Side-chain changes in a minibinder against a Polyangium STAS/SEC14 protein

The starting design is a helical minibinder of 88 residues with no reliably placed position on its target, a STAS/SEC14 domain-containing protein from Polyangium, possibly represented here by a single domain. All structures and binding effects are computed, not measured.

Target sequence: MLPSPSGESHVVTRDPDLLIGHFIGHISVDDMQRILDIQRNFSAGKPGIFLLVNVERLENITPEARRLASEGAGERGAGVPILGVALVGARFHARILGAMVVRAARILHGGPPFDVRFFDTDAAALAWIDKLRSAS

Starting binder: SEEEEEEEEEEAARLEEEAKEAIRERLPGLPREAFLELIDGFREIVKENPSLFKEWIEALAEAIDAVKEASKRSLRSFLLDFFFSILA

This is the structural model for those sequences.
């Protein structure tokens, strides 16, 4: 946990159950593997974790990196439950389209397997995560 | 300019009706509050980016169809893949 304050992607862990990732620039499959390894190590032995993913400066995620993330994080047996995901700094259209898809999943399947929500700032996302933690 | 603005409003209204129909067709029995929430989101997109209007209807329809076909286990993977695809 030694986040770079400058323009490279990084992950910060916050005990007991929060992972903060800043995705910056282009995310290769190697970058994603490193991020997922940190997540796996941090989550070991825990009942679940919250993710804050800041994408304000994200430019691209390669198809291979995207597939790695969806397959690695999408199976309950491969890791701990993800309890909530806060997406920070997404472009307007991504926020609206994402919210619509989340709503559809809620209607068709009783909800997504994790709470997901979009925010303008890390501070707002952290407040929401605190609220989710308190309600459970 | 007034005639041009009126034409844009008529086209937006027609396309909003297309979105309502697409939602009703794909999500029959949607509670009224949930339906209105989706329509409100669609209206925000149209106001901010009217030139993307048709693309948003198609993207919404495709996303809803994919969610309908997903099992609970595959839904997690689909949602993560989908979110990463739209965030960049």
């Amino acid at each position: 946990m030694l986040p770079s304050p400058s323009g490279e992607s990084h992950v910060v862990t916050r005990d007991p159950d929060l992972l903060i990732g800043h995705f910056i620039g282009h995310i290769s499959v190697d970058d994603m593997q490193r991020i997922l390894d940190i997540q796996r190590n941090f989550s070991a032995g825990k009942p679940g974790i919250f993710l804050l993913v800041n994408v304000e400066r994200l430019e691209n995620i390669t198809p291979e990196a995207r597939r790695l993330a969806s397959e690695g994080a999408g199976e309950r047996g491969a890791g701990v439950p993800i309890l909530g995901v806060a997406l920070v700094g997404a472009r307007f259209h991504a926020r609206i389209l994402g919210a619509m898809v989340v709503r559809a999943a809620r209607i068709l399947h009783g909800g997504p397997p994790f709470d997901v929500r979009f925010f303008d700032t890390d501070a707002a996302a952290l407040a929401w995560i605190d609220k989710l933690r308190s309600a459970s | 300019s007034e005639e041009e603005e009126e034409e844009e409003e008529e086209e937006a209204a027609r396309l909003e009706e297309e979105a309502k129909e697409a939602i009703r067709e794909r999500l029959p029995g949607l509670p009224r509050e949930a339906f209105l929430e989706l329509i409100d989101g669609f209206r925000e997109i149209v106001k901010e980016n009217p030139s993307l209007f048709k693309e948003w209807i198609e993207a919404l329809a495709e996303a809803i169809d994919a969610v309908k076909e997903a099992s609970k286990r595959s839904l997690r993977s689909f949602l993560l893949d989908f979110f990463f695809s739209i965030l960049a």

Each mutant is made from the template, meaning the best design so far, and compared with it.

1. The binder is changed by Ala34Leu + Trp56Tyr, and predicted binding improves greatly. A defined pose appears, with Leu34 against target Ala104, Ile107 and Leu108, while Tyr56 lies on target His93 and Leu97 and hydrogen bonds to the histidine. Together they plausibly secure both ends of one target helix. This becomes the template.

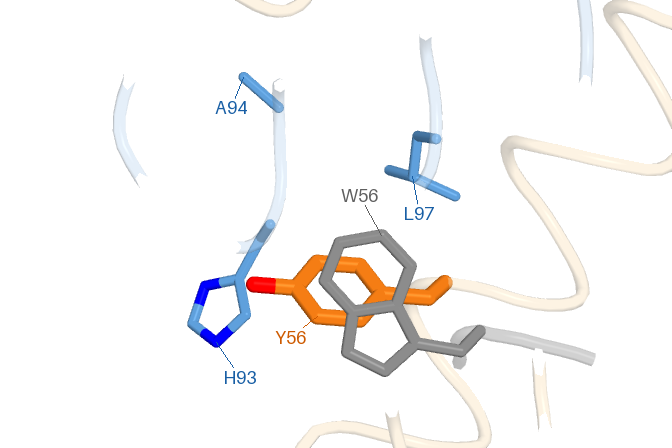
Trp56Tyr, with the old side chain gray, the new one orange, and target His93, Ala94 and Leu97 blue. In every panel, a dashed line is a polar contact in that particular model; the text counts only contacts that most of the models share.

2. The Leu34Asp + Ala70Ile + Ala88Ser mutant compromises predicted affinity. Asp34 trades hydrophobic packing for salt bridges to target Arg103 and Arg106, and Ile70 makes a backbone hydrogen bond to target His109. Ser88 loses target Leu58 and a backbone bond to Arg91, so a loosened binder terminus may contribute.

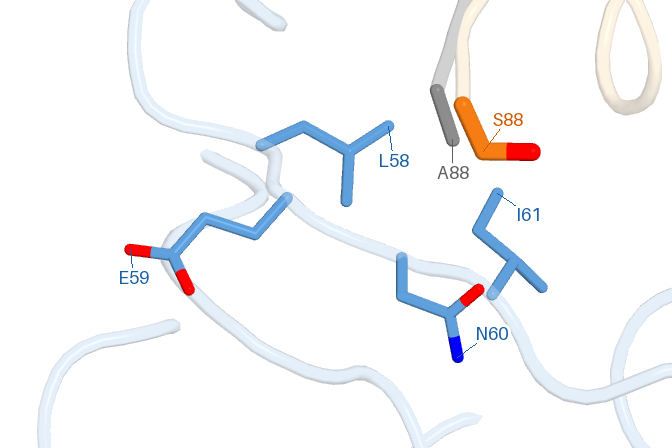
Ala88Ser beside target Leu58, Asn60 and Ile61.

3. With the template as the baseline, Glu37Asp + Leu60Phe lowers computed affinity. Asp37 keeps the salt bridge to target Arg103, and Phe60 adds target Leu97 to its Met100 contact. Neither explains the decline, although binder Arg73 and Arg76 lose contacts farther away.

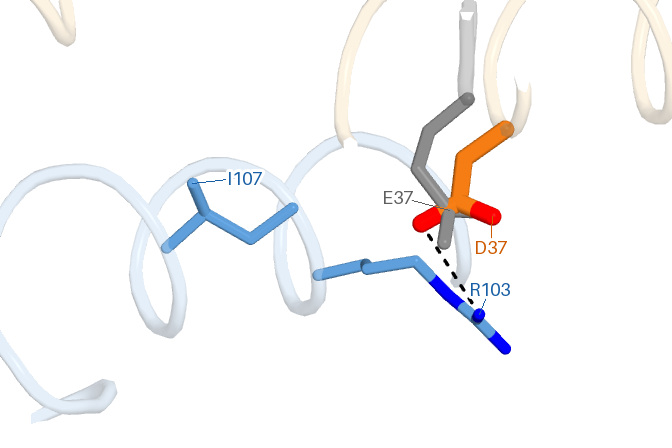
Glu37Asp with target Arg103 and Ile107.

4. After Glu33Lys + Ile64Phe + Leu80Trp + Phe83Gln, the binder is predicted to hold on far more loosely, and its pose becomes uncertain. Leu80 had touched target Ala73 and Phe114, and Phe83 target Gly98, Val102 and Val116. A bulky indole or a polar amide may suit these nonpolar sites poorly, but neither is tested alone.

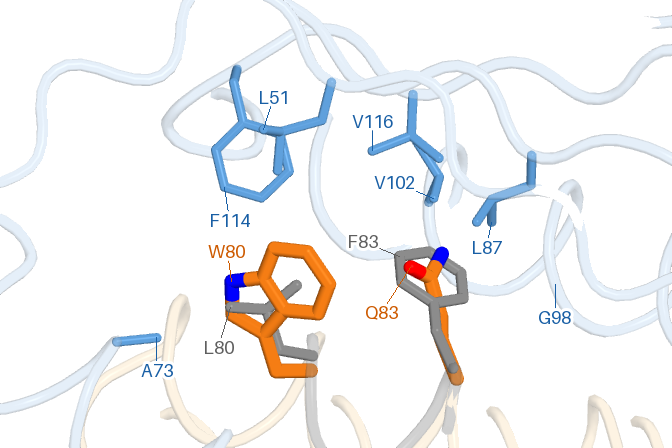
Leu80Trp + Phe83Gln among target Ala73, Gly98, Val102, Phe114 and Val116.

5. Changing the binder by Tyr56Trp + Arg76Phe + Leu80Met + Asp81Arg impairs modelled binding. Trp56 loses the hydrogen bond to target His93, Phe76 those to the backbone of target Ala73 and Val80, and Met80 the contact with target Phe114. Arg81 reaches target Ser70 but forfeits the Arg66 salt bridge. The lost polar pairings are a likely cost.

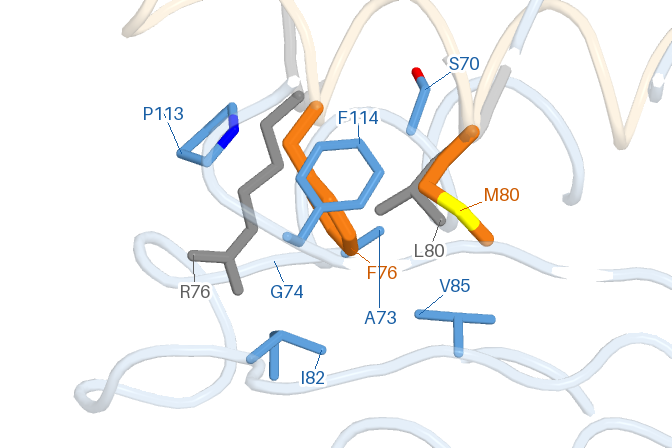
Arg76Phe + Leu80Met near target Ala73, Gly74, Ile82 and Phe114.

6. The Phe42Tyr + Glu44Gln + Val67Met + Arg73Gly mutant boosts predicted affinity. Met67 keeps valine's backbone bond to target His109 and extends onto Val101, Ala104 and Ala105. The other three new residues only graze the target, so methionine's reach is a reasonable, unproven explanation. All four changes are carried forward.

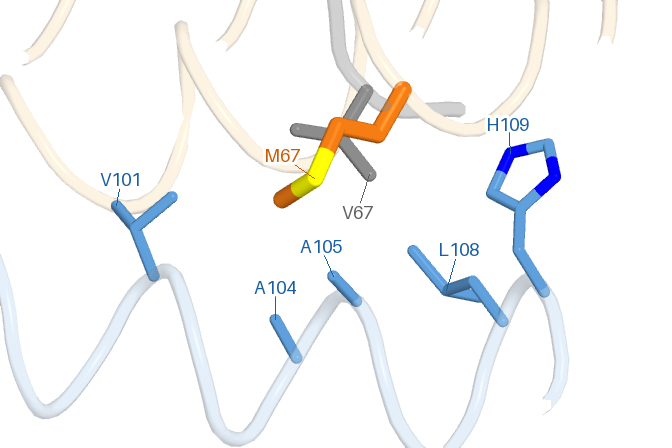
Val67Met against target Val101, Ala104, Ala105 and His109.

7. Relative to the template, Leu60Phe + Lys72Phe + Arg76Gln lowers expected affinity. Phe60 adds target Val101 and Ala104, Phe72 brushes target Gly111, and Gln76 keeps the bond to the target Ala73 backbone while gaining Phe114. These added contacts leave the setback unexplained.

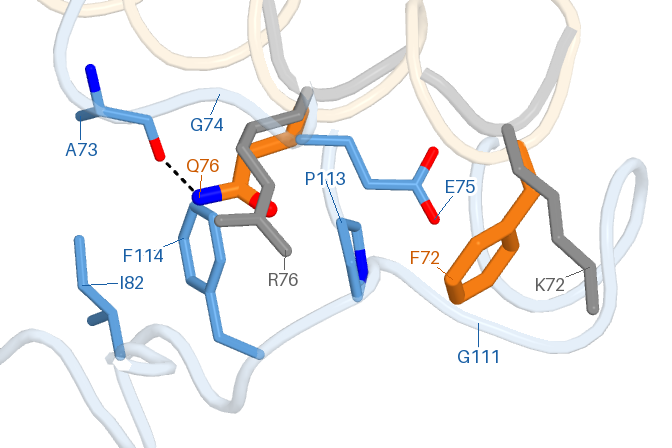
Lys72Phe + Arg76Gln near target Ala73, Gly111, Pro113 and Phe114.

8. After Leu34Asp + Leu60Phe + Ala70Ile + Leu87Met, the modelled binder holds on more tightly. Asp34 forms a salt bridge with target Arg103 while retaining Ile107, Phe60 again spreads onto target Val101 and Ala104, and Met87 adds target Ala90. Ile70 scarcely meets target His109. The first three changes all appeared in weaker mutants, so either Met87 or the altered context may matter. This is the new template.

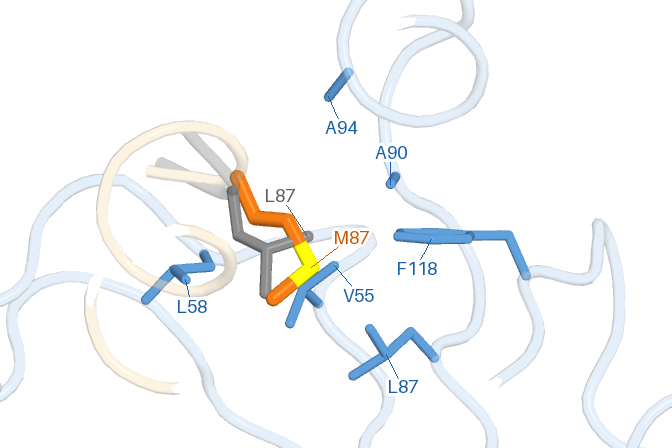
Binder Leu87Met among target Val55, Leu87, Ala90 and Phe118.

9. The binder is changed by Ile70Arg + Ile86Phe, and predicted binding is impaired. Arg70 gains a backbone bond to target His109, but Phe86 keeps only Leu97 of isoleucine's target partners, losing Ala94. The ring may unsettle the binder's fourth helix, where Leu75 leaves target Ala105 and Ser77 loses its bond to target Ser70.

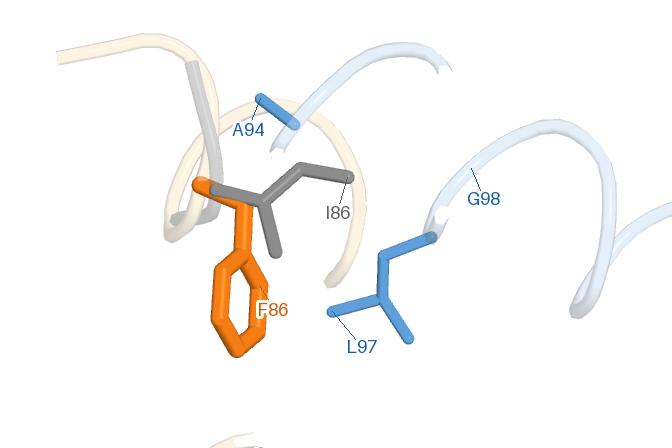
Ile86Phe beside target Ala94, Leu97 and Gly98.

10. The Gln44Leu + Phe60Leu + Ile86Lys mutant leaves computed affinity about the same. Leu44 meets target Phe92 as glutamine did, Leu60 gives up target Leu97 and Ala104, and Lys86 loses target Ala94 but retains Leu97, presumably through its aliphatic stem. These positions seem tolerant, unless the effects cancel. The template stays.

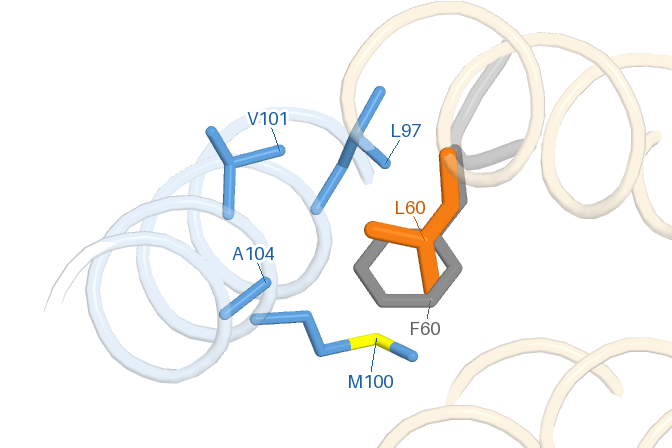
Phe60Leu over target Leu97, Met100, Val101 and Ala104.

11. Against the template, Glu48Lys + Ala63Gly + Ile70Arg sharply lowers predicted affinity. Lys48 still rests on target Phe92, Gly63 loses a marginal contact with target Val101, and Arg70 merely skims target His109. That hardly explains so large a drop. Charge reversal or a helix weakened by glycine might contribute, and binder Leu75 and Leu79 both leave target Ala105.

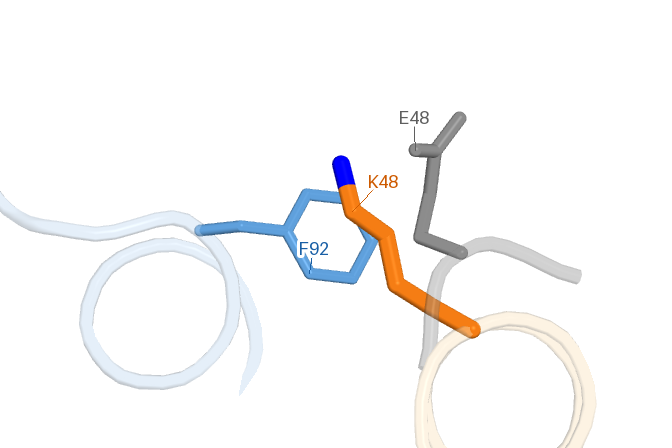
Glu48Lys next to target Phe92.

12. After Phe83Tyr + Phe84Val + Ile86His, the binder is expected to hold on far more loosely. Tyr83 preserves its packing and adds a hydrogen bond to the backbone of target Gly98. Val84, however, keeps only target Ala69, losing Phe23, Ile61 and Arg66. His86 loses target Ala94, and binder Asp81 its salt bridge to target Arg66. Removal of the ring at 84 is the leading suspect.

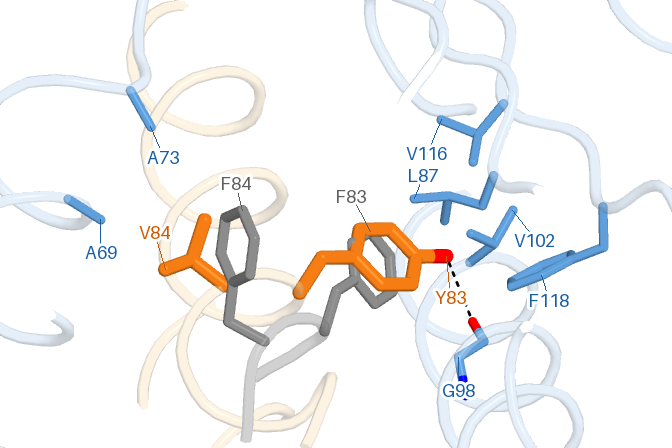
Phe83Tyr + Phe84Val among target Ala69, Leu87, Gly98, Val102 and Phe118.

13. Changing the binder by Asp34Glu + Ile45Leu + Lys72Phe enhances modelled binding. Glu34 keeps the salt bridge to target Arg103 and now also lies against it, while Leu45 reaches target His93 as well as Ile96. Phe72 exchanges a bond to the target His109 backbone for contact with Pro113. Broader packing may be the benefit, and all three changes enter the template.

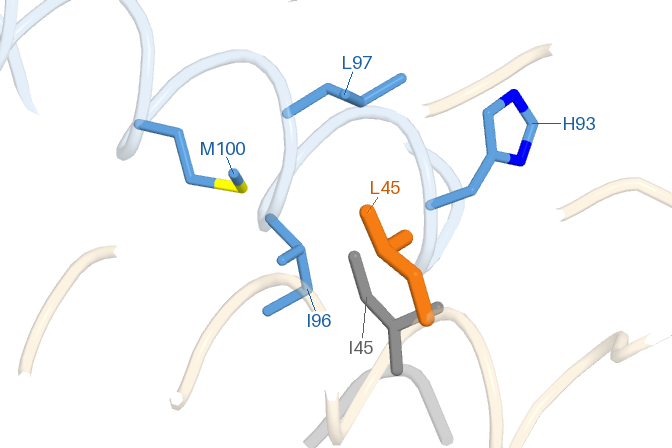
Ile45Leu beside target His93, Ile96, Leu97 and Met100.

14. The Leu30Ile + Ile64Val + Asp81Glu + Phe83Leu mutant roughly preserves predicted affinity. Ile30 and Val64 keep their predecessors' contacts. Glu81 touches target Arg66 and Arg67 without the former salt bridge, and Leu83 retains target Leu87 and Gly98 but loses Val102 and Val116. Apparently neither the bridge nor this ring is indispensable. The template is unchanged.

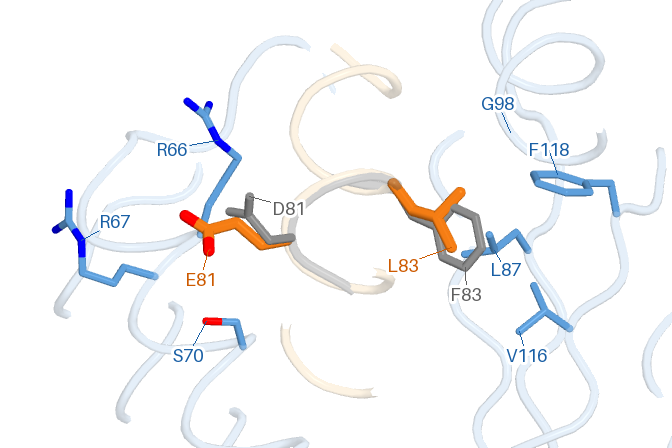
Asp81Glu + Phe83Leu near target Arg66, Arg67, Leu87 and Gly98.

15. With the template as the baseline, Leu27Tyr + Leu45Met + Glu48Ser + Ile70Ser greatly lowers computed affinity, leaving no dependable pose. Leu27 had covered target Leu108, Leu45 target His93 and Ile96, and Glu48 target Phe92, while Ile70 was peripheral. Disturbing both ends of that target helix at once may be too much.

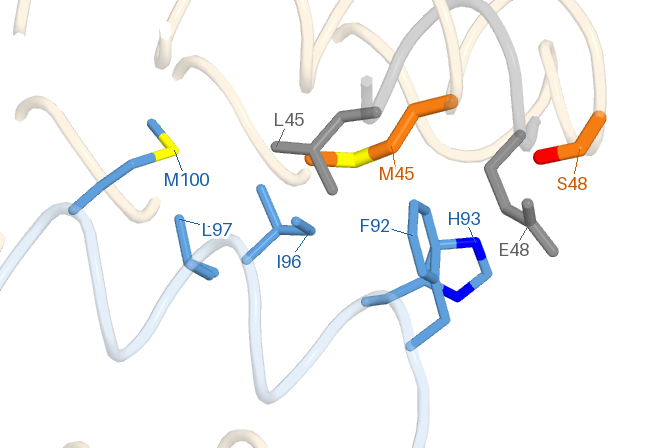
Leu45Met + Glu48Ser with target Phe92, His93 and Ile96.

16. After Glu34Asp + Arg76Gln, the binder is predicted to hold on more tightly. Asp34 retains the salt bridge to target Arg103 and the contact with Ile107. Gln76 leaves target Ile82, keeps Phe114, and gains Gly74, Pro113 and a hydrogen bond to the Glu75 backbone. Binder Leu80 also regains target Ala73. Glutamine may fit these loops better in this background, though it was also part of the weaker mutant 7. Both changes are kept.

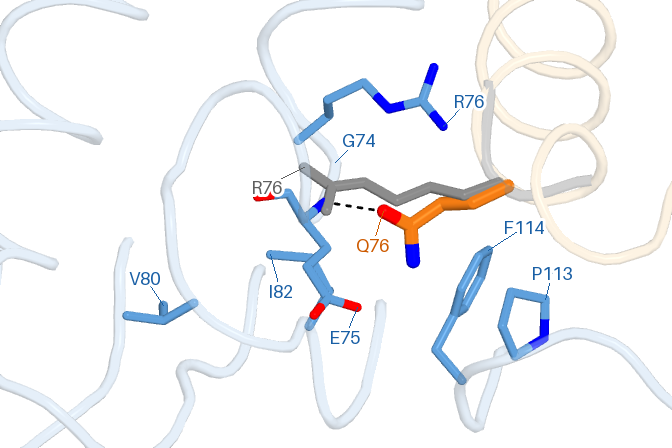
Arg76Gln among target Gly74, Glu75, Pro113 and Phe114.

Mutant 16 is the best design overall, with a confidently modelled interface and far better predicted binding than the start. It carries Ala34Asp + Phe42Tyr + Glu44Gln + Ile45Leu + Trp56Tyr + Leu60Phe + Val67Met + Ala70Ile + Lys72Phe + Arg73Gly + Arg76Gln + Leu87Met.

Final binder: SEEEEEEEEEEAARLEEEAKEAIRERLPGLPREDFLELIDGYRQLVKENPSLFKEYIEAFAEAIDAMKEISFGSLQSFLLDFFFSIMA

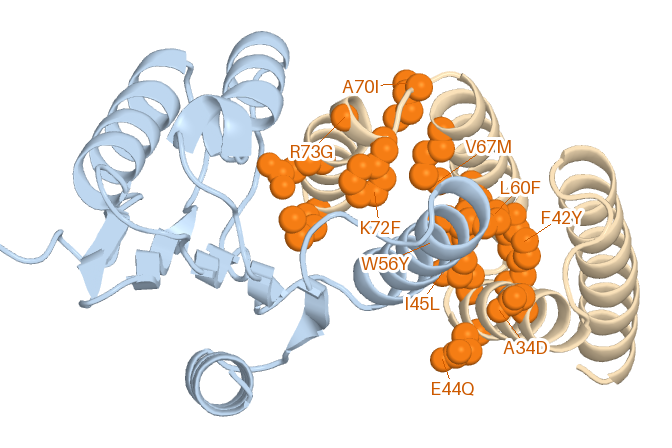
The final complex, with the target pale blue, the binder pale orange and side chains that differ from the start as orange spheres.

The predictions favor a binder that covers the target helix from Phe92 to His109 with largely hydrophobic side chains: leucines at binder positions 27 and 45, tyrosine at 56, phenylalanine or leucine at 60, and methionine at 67. An acid at 34 suits target Arg103 in the later templates. On the binder's fourth helix, they favor a nonpolar residue at 83, phenylalanine at 84 and methionine at 87, with Phe72 and Gln76 meeting the target loop around Pro113.

They disfavor combinations that shrink binder residue 84, put a polar group at 83, reverse the charge at 48 or 81, or place arginine at 70. Since every mutant combines changes, each preference is an inference, and extra contacts alone do not guarantee better predicted binding.